# Fitting a helical binder to a bacterial IMP dehydrogenase

An exposed patch of nonpolar side chains bordered by charges poses a double problem: a binder must cover the greasy surface without stranding the polar groups around it. The target here, a bacterial inosine-5'-monophosphate dehydrogenase, offered such a site to a 68-residue minibinder.

Target sequence: MKVKDIMSYPVIVAREETTLREIAGEMLKHKIGAMPVVDVEGKIVGIITDSDFAAKERGFPFSTFFAPQVFGRWMPKEDIEKIYEEVQNLRAKDIMTSPVITASEEEEIEEAVEKMLKYDFNHLPVVRDGVPVGMLSRHDLLKLILRNKSR

Starting binder: MPRNYTKEQREVLRAIDMYAEAYKDDVSPEVFRELKRKFERNPEGLLMRFIYILIRIRKEVEERRRKQ

Predicted complex (target, then binder):
Amino acid sequence: MKVKDIMSYPVIVAREETTLREIAGEMLKHKIGAMPVVDVEGKIVGIITDSDFAAKERGFPFSTFFAPQVFGRWMPKEDIEKIYEEVQNLRAKDIMTSPVITASEEEEIEEAVEKMLKYDFNHLPVVRDGVPVGMLSRHDLLKLILRNKSR
Amino acid sequence: MPRNYTKEQREVLRAIDMYAEAYKDDVSPEVFRELKRKFERNPEGLLMRFIYILIRIRKEVEERRRKQ
């Protein structure tokens, strides 16, 4: 079984200059947890995941990874809203994971899953000649193991 | 007793039971019973590993059936 047989496609990508606000909007609109980041040639240069947007702490819109300095300091609500706006205007290249580990669409699924396990990834971009063609997620793998249709 | 598994954890448990039935003539039932026991002892830290094991079992059984 090949990665292309179970990957999610088409893949929704961001450019290096795409703002976090725009990426969050795309993730919500398409109900996706990760977006590859591409250069002007369409080649993958990074990945952004929903963990970059997860609010794990009460009262803040992003994780402490985005605003650790602010979290240790008491601020009025108006100042927090300004910081939130500044963070939402950060660009993909400022926070993306790079270099990126990828899979080939022709790769056997167990090889790709082994990478996800080794590097503790929930999302693995799938590429053809450096161009994103899909995404493999833990969710896709759960759907696979719950199917009776495939032998 | 009720167990407070997440949705994904319940899906993995369901898959173990499905594979135990689907592959009962290919894989000893004890393999799946032990896998289930290990899952129940520590479901939070090993979810992706159980997914990988099930994928590997599926591949091995399908390869053996193809060679017969």

In the starting complex, binder helix 3 laid Met48, Ile51, Tyr52 and Ile55 across a target surface that included Val113, Leu117, Leu141, Leu144 and Ile145, while helix 1 reached Leu142 and Leu146. At the border, binder Glu8 paired with target Arg138, and binder Lys59 with target Glu110.

All structures were predicted, and all outcomes came from scoring those models rather than from measurement. Each mutant was compared with the reference, the best design up to that point.

## 1. E8M + R58I

The mutant E8M + R58I was inferior to the starting design by the score. In helix 1, Glu8 had formed a salt bridge with target Arg138; in helix 3, Arg58 had hydrogen-bonded to the backbone of target Leu144. Neither nonpolar replacement could supply such bonds, and no reliable complex was predicted.

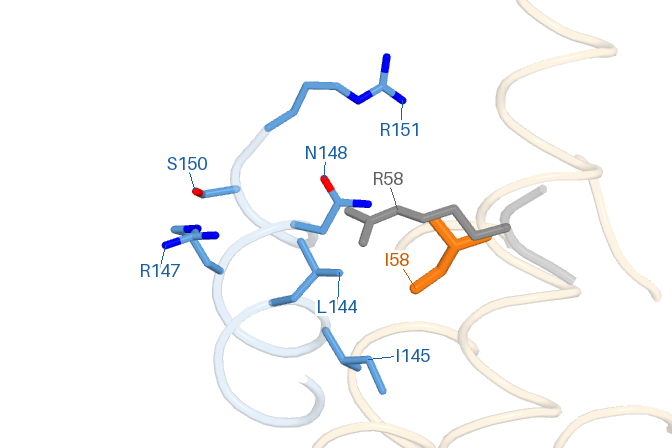
R58I is shown near target Leu144 and Ile145, with the old side chain gray, the new one orange and target residues blue. The close-ups each come from a single predicted structure, whose polar contacts are dashed; the discussion ignores those that don't recur across predictions.

## 2. I55A + E62D

Shortening two helix 3 residues, I55A + E62D, also gave an inferior score. The binder's placement became uncertain. Ile55 had rested on target Leu144 and Ile145, whereas Glu62 only grazed Ser150 and Arg151, so lost nonpolar bulk at 55 seemed the likelier cause.

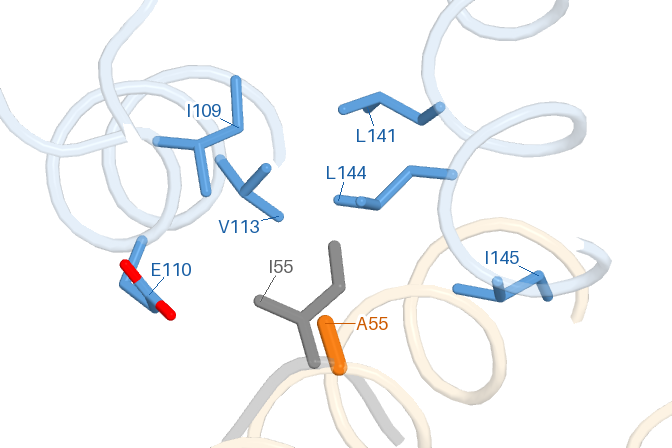
I55A is shown with target Leu141, Leu144 and Ile145.

## 3. Y19D + M48F

Y19D + M48F scored as inferior, with no dependable binding mode. Tyr19 in helix 1 had covered target Ile145, which aspartate would suit poorly. Met48 had fitted among target Met116, Leu117, Arg138 and Leu141, where a rigid ring may have been too bulky.

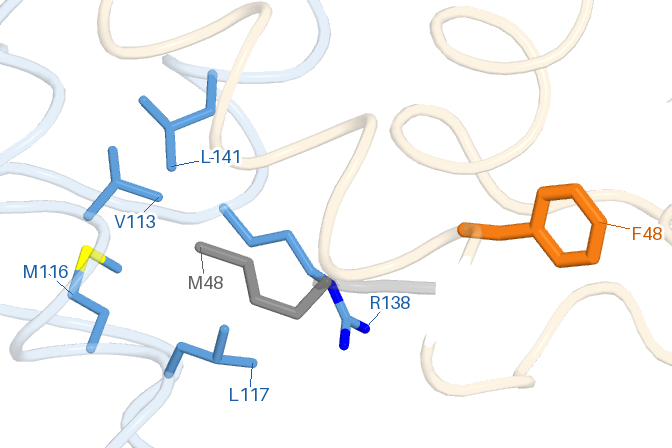
M48F, laid onto the earlier design's pose, is shown with target Met116, Leu117, Arg138 and Leu141.

## 4. M48L + I55Y

By the score, M48L + I55Y was superior, and it became the reference. Leu48 retained methionine's contacts with target Met116, Leu117 and Arg138, though not Leu141. Tyr55 gave up Ile145, kept Leu144, and reached Ile109 and Glu110, hydrogen-bonding to the latter. A ring tipped with a hydroxyl plausibly suited this boundary between nonpolar and charged surface.

Elsewhere, binder Glu44 gained a salt bridge to target Arg138 and Arg58 bonded to the Ile145 backbone, while Ala15, Met18 and Arg56 lost contacts. Neither replacement could be credited alone.

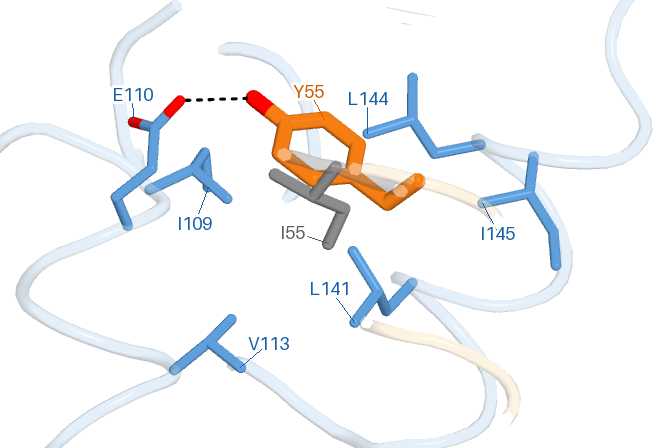
I55Y is shown with target Ile109, Glu110 and Leu144.

## 5. K7E + L47M

K7E + L47M proved far inferior by the score and yielded no trustworthy complex. Lys7 in helix 1 had made no lasting target contact, while Leu47 in helix 3 had leaned on target Arg138. Methionine may have supported that arginine less well, but the contacts hardly explained so large a drop.

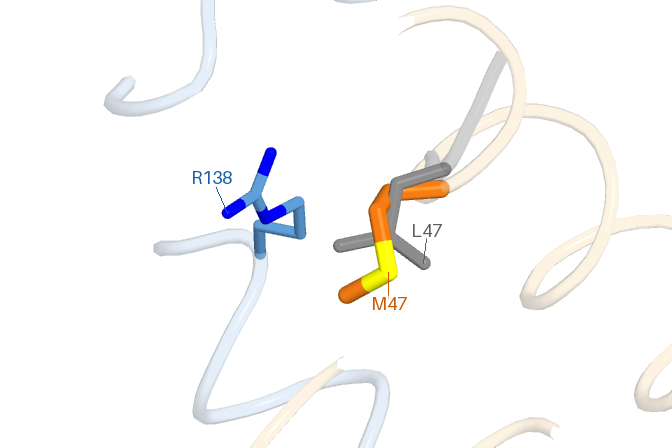
L47M is shown beside target Arg138.

## 6. R41K + R58M

The score was essentially unchanged by R41K + R58M, so the reference stood. Position 41, in helix 2, stayed clear of the target. Met58 lost arginine's hydrogen bonds to the backbone of target Leu144, Ile145 and Arg147, and the Glu44 salt bridge disappeared. New packing, of Leu48 on target Val113 and Tyr55 on Leu141, may have compensated.

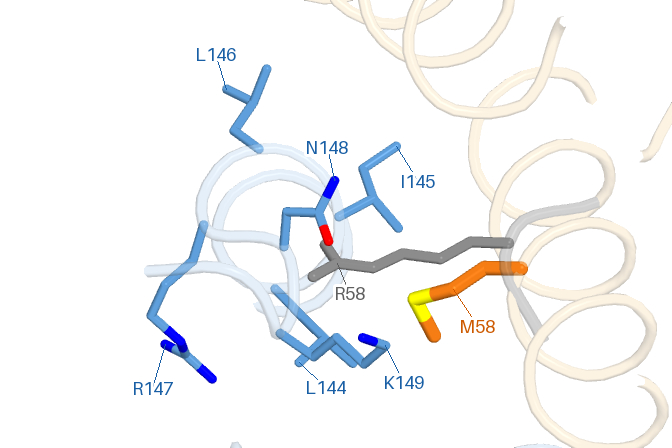
R58M is shown with target Leu144, Ile145 and Arg147.

## 7. L13F + R14E + S28P

The mutant L13F + R14E + S28P earned a superior score and was carried forward. None of these positions, two in helix 1 and one in a loop, touched the target steadily before or after. Tyr55 gained contact with target Leu141, so an indirect adjustment of the binder was possible, but the cause remained unclear.

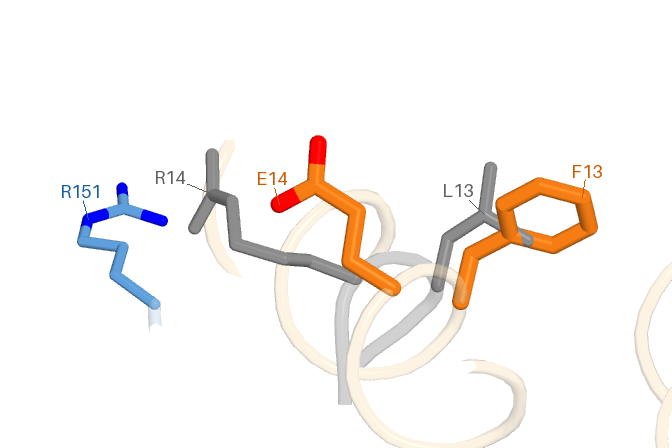
R14E and L13F are shown with target Arg151.

## 8. P2L + F50V

P2L + F50V was superior by the score and took over as the reference. Neither position 2, in the N-terminal loop, nor position 50, in helix 3, had a stable target contact in either design. The contacts therefore left the gain unexplained.

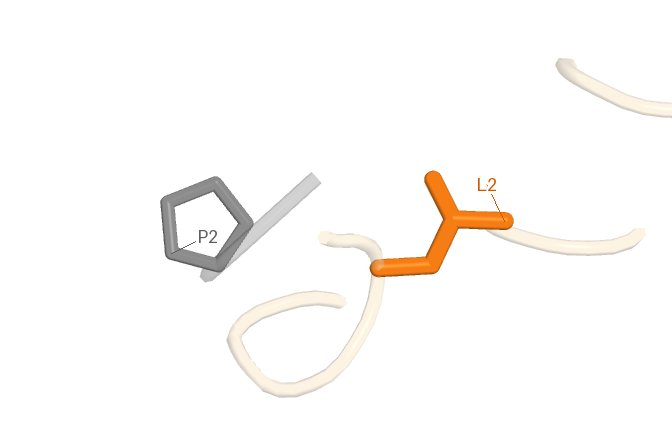
P2L is shown with the old binder laid onto the new pose and no target residue close enough to draw.

## 9. A22L + R49E

With A22L + R49E the score held about level, and the reference was retained. Position 22 in helix 1 remained off the interface. Arg49 in helix 3 had lain against target Leu117, which glutamate only brushed, and Arg58 lost contact with target Lys149. Neither contact appeared essential.

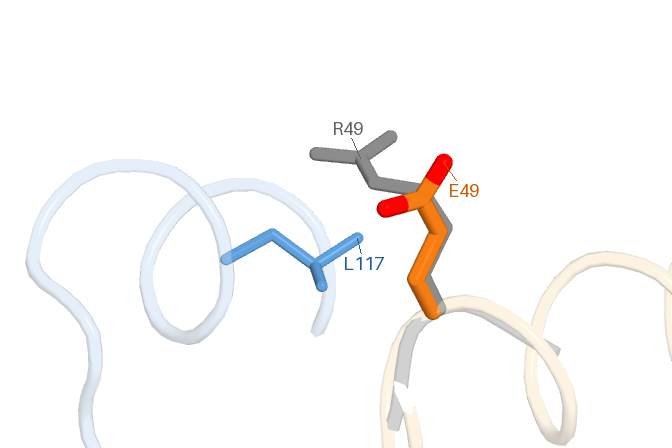
R49E is shown beside target Leu117.

## 10. L47V + Y52F

An inferior score followed L47V + Y52F. Val47 still touched target Arg138, and Phe52 still covered Glu110, Val113, Glu114 and Leu117, but without a hydroxyl it could not hydrogen-bond to Glu114. The bonds from binder Tyr55 to Glu110 and from Arg58 to Ile145 also vanished. Similar packing apparently did not make up for lost polar contacts.

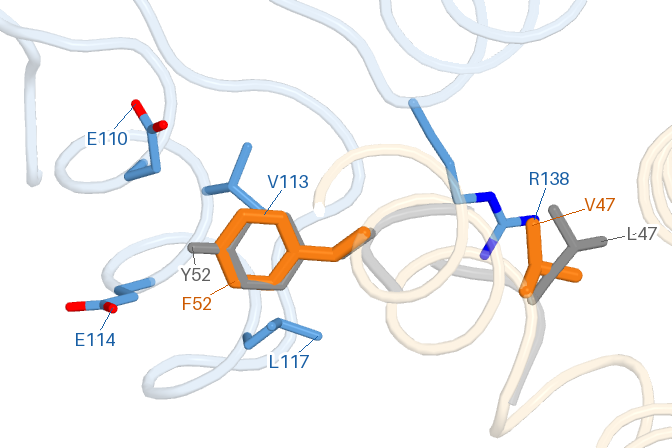
Y52F and L47V are shown with target Glu114, Leu117 and Arg138.

## 11. R49M + R58K

R49M + R58K was far inferior by the score, and the binder found no convincing position. Arg49 had contacted target Leu117, and Arg58 had bonded to the backbone of Leu144, Ile145 and Arg147. Lysine offered fewer hydrogen-bond donors while keeping a positive charge near target Lys149. Since methionine at 58 had been tolerated, lost bonds alone were an incomplete explanation.

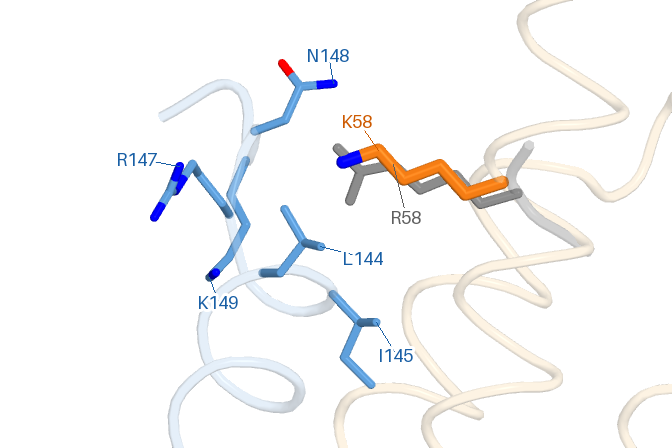
R58K is shown with target Leu144, Ile145, Arg147 and Lys149.

## 12. E11V + R58W

The score placed E11V + R58W as inferior to the reference. Val11 in helix 1 preserved glutamate's packing on target Leu142 and Leu146. Trp58 exchanged the backbone hydrogen bonds for contact with target Met1 and Asn148, and binder Met18 reached Lys149. These additions evidently did not offset the cost of the pair.

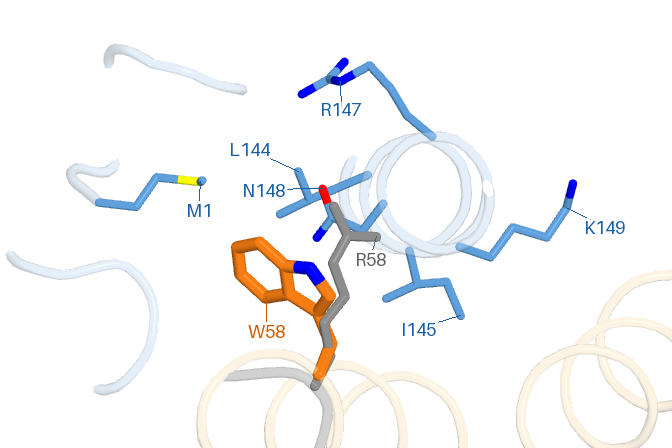
R58W is shown with target Met1, Leu144 and Asn148.

## 13. R49Y + I51V + R58L

R49Y + I51V + R58L scored far inferior, leaving the complex poorly defined. Ile51 had sat centrally against target Arg138, Leu141, Leu142 and Ile145, so the smaller valine may have left a gap. The simultaneous loss of both binder arginines prevented firm attribution.

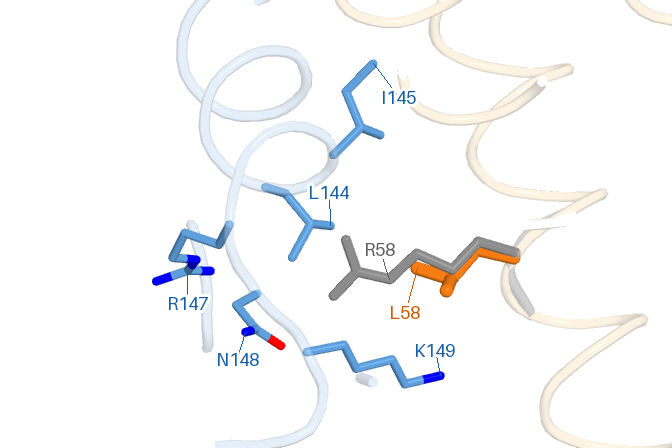
R58L, laid onto the earlier design's pose, is shown with target Leu144, Ile145 and Arg147.

## 14. E8Y + E44H + Y52L

Judged by the score, E8Y + E44H + Y52L was far inferior. No credible arrangement emerged. The replacements removed both carboxylates paired with target Arg138, along with the ring that spanned Val113 and Leu117 and bonded to Glu114. Weakening two regions together was probably too costly.

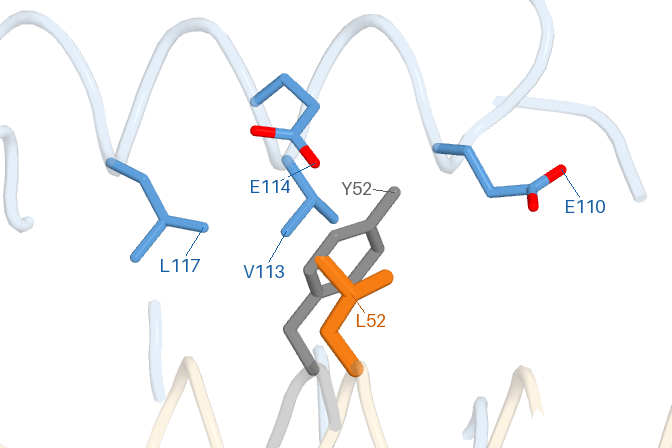
Y52L is shown with target Val113, Glu114 and Leu117.

## 15. E11L + Y55L

The mutant E11L + Y55L received an inferior score. Leu11 kept the contacts with target Leu142 and Leu146. Leu55 lay on Leu144 and Ile145, as the original isoleucine had, but lost tyrosine's bond to Glu110; binder Arg49, Leu54 and Arg58 also shed contacts. This supported a role for Tyr55, although the loss of Glu11 may have contributed.

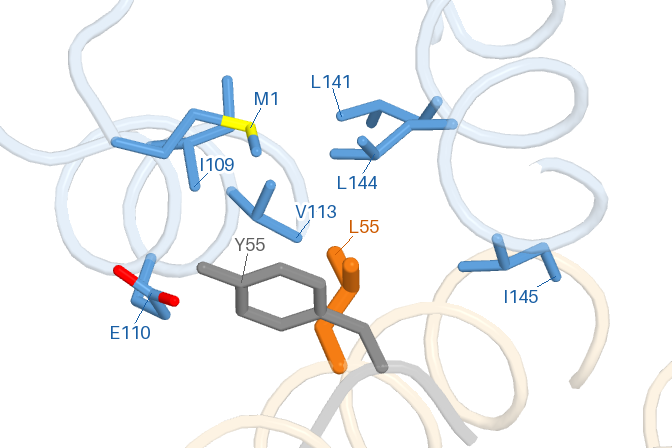
Y55L is shown with target Glu110, Leu144 and Ile145.

## 16. M18Y + Y19S

M18Y + Y19S came out far inferior by the score. In helix 1, Met18 had rested on target Leu146, and Tyr19 had both covered Ile145 and hydrogen-bonded to its backbone. Tyr18 merely grazed Ile145, and Ser19 made no lasting contact. Moving the ring by one position apparently loosened this edge of the interface.

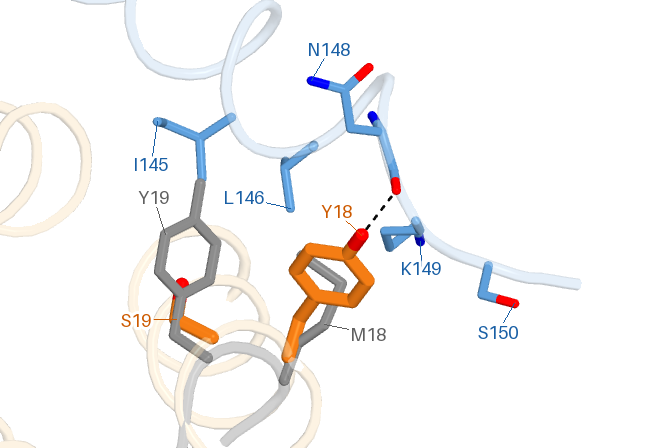
M18Y and Y19S are shown with target Ile145 and Leu146.

## 17. I51Q + Y55R + R58D

The score for I51Q + Y55R + R58D was far inferior, and no reliable complex formed in the model. Glutamine and arginine brought polar groups to positions that had covered target Leu141, Leu142, Leu144 and Ile145. Aspartate at 58 could not donate hydrogen bonds to the target's backbone carbonyls and might have repelled them.

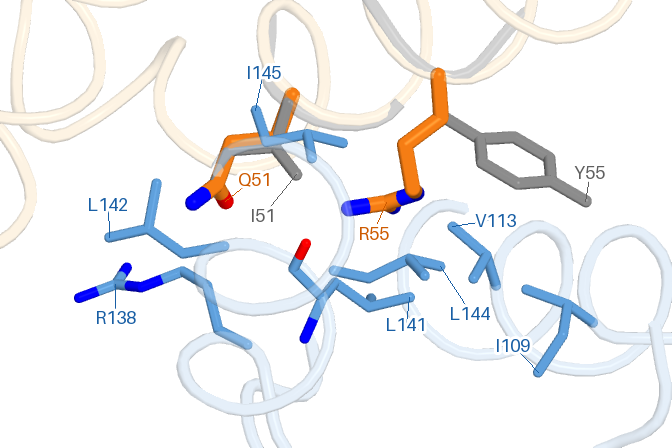
Y55R and I51Q, laid onto the earlier design's pose, are shown with target Leu141, Leu144 and Ile145.

## 18. E11N + R49Y

E11N + R49Y ranked far inferior by the score, with the binder's placement unresolved. Glu11 had packed on target Leu142 and Leu146, and Arg49 on Leu117. Both mutants containing Tyr49 fared badly, as did all three lacking Glu11, but neither effect was isolated.

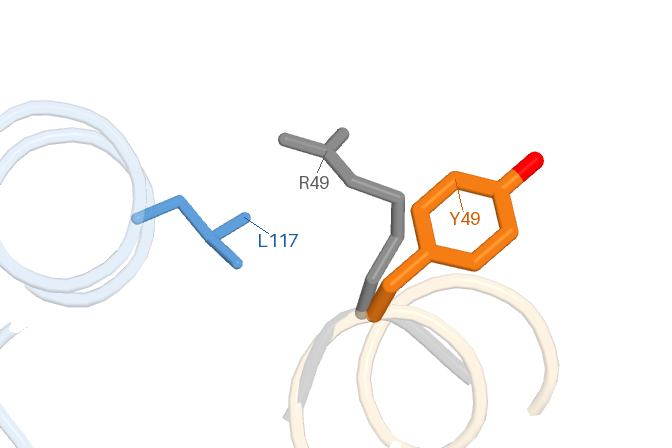
R49Y, laid onto the earlier design's pose, is shown beside target Leu117.

## The resulting design

The best design was mutant 8, which carried P2L + L13F + R14E + S28P + M48L + F50V + I55Y. It was far superior to the start by the score, and its interface was predicted with confidence.

Final binder: MLRNYTKEQREVFEAIDMYAEAYKDDVPPEVFRELKRKFERNPEGLLLRVIYILYRIRKEVEERRRKQ

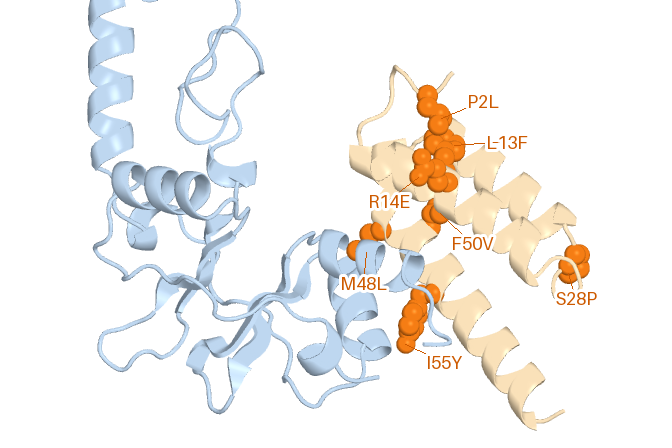
The whole final complex is shown with the target pale blue, the binder pale orange and side chains that differ from the start as orange spheres.

## What the target wanted

The predictions favored a nonpolar center on binder helix 3: leucines at 47, 48 and 54, and isoleucine at 51. Beside it they favored tyrosines at 52 and 55, whose rings covered nonpolar surface while their hydroxyls reached target Glu114 and Glu110. From helix 1, Glu11, Met18 and Tyr19 covered target Leu142, Leu146 and Ile145.

At the border, the favored design set Glu8 and Glu44 against target Arg138, and Lys59 against Glu110. Arg58 bonded to backbone at the end of the target's last helix, although one mutant with methionine there held level.

The patterns to avoid, according to the predictions, were smaller or polar residues at 51, loss of the tyrosines at 19, 52 or 55, removal of Glu8 or Glu11, and aromatic rings at 48 or 49. Because every mutant combined replacements, each of these single-position preferences remained an inference.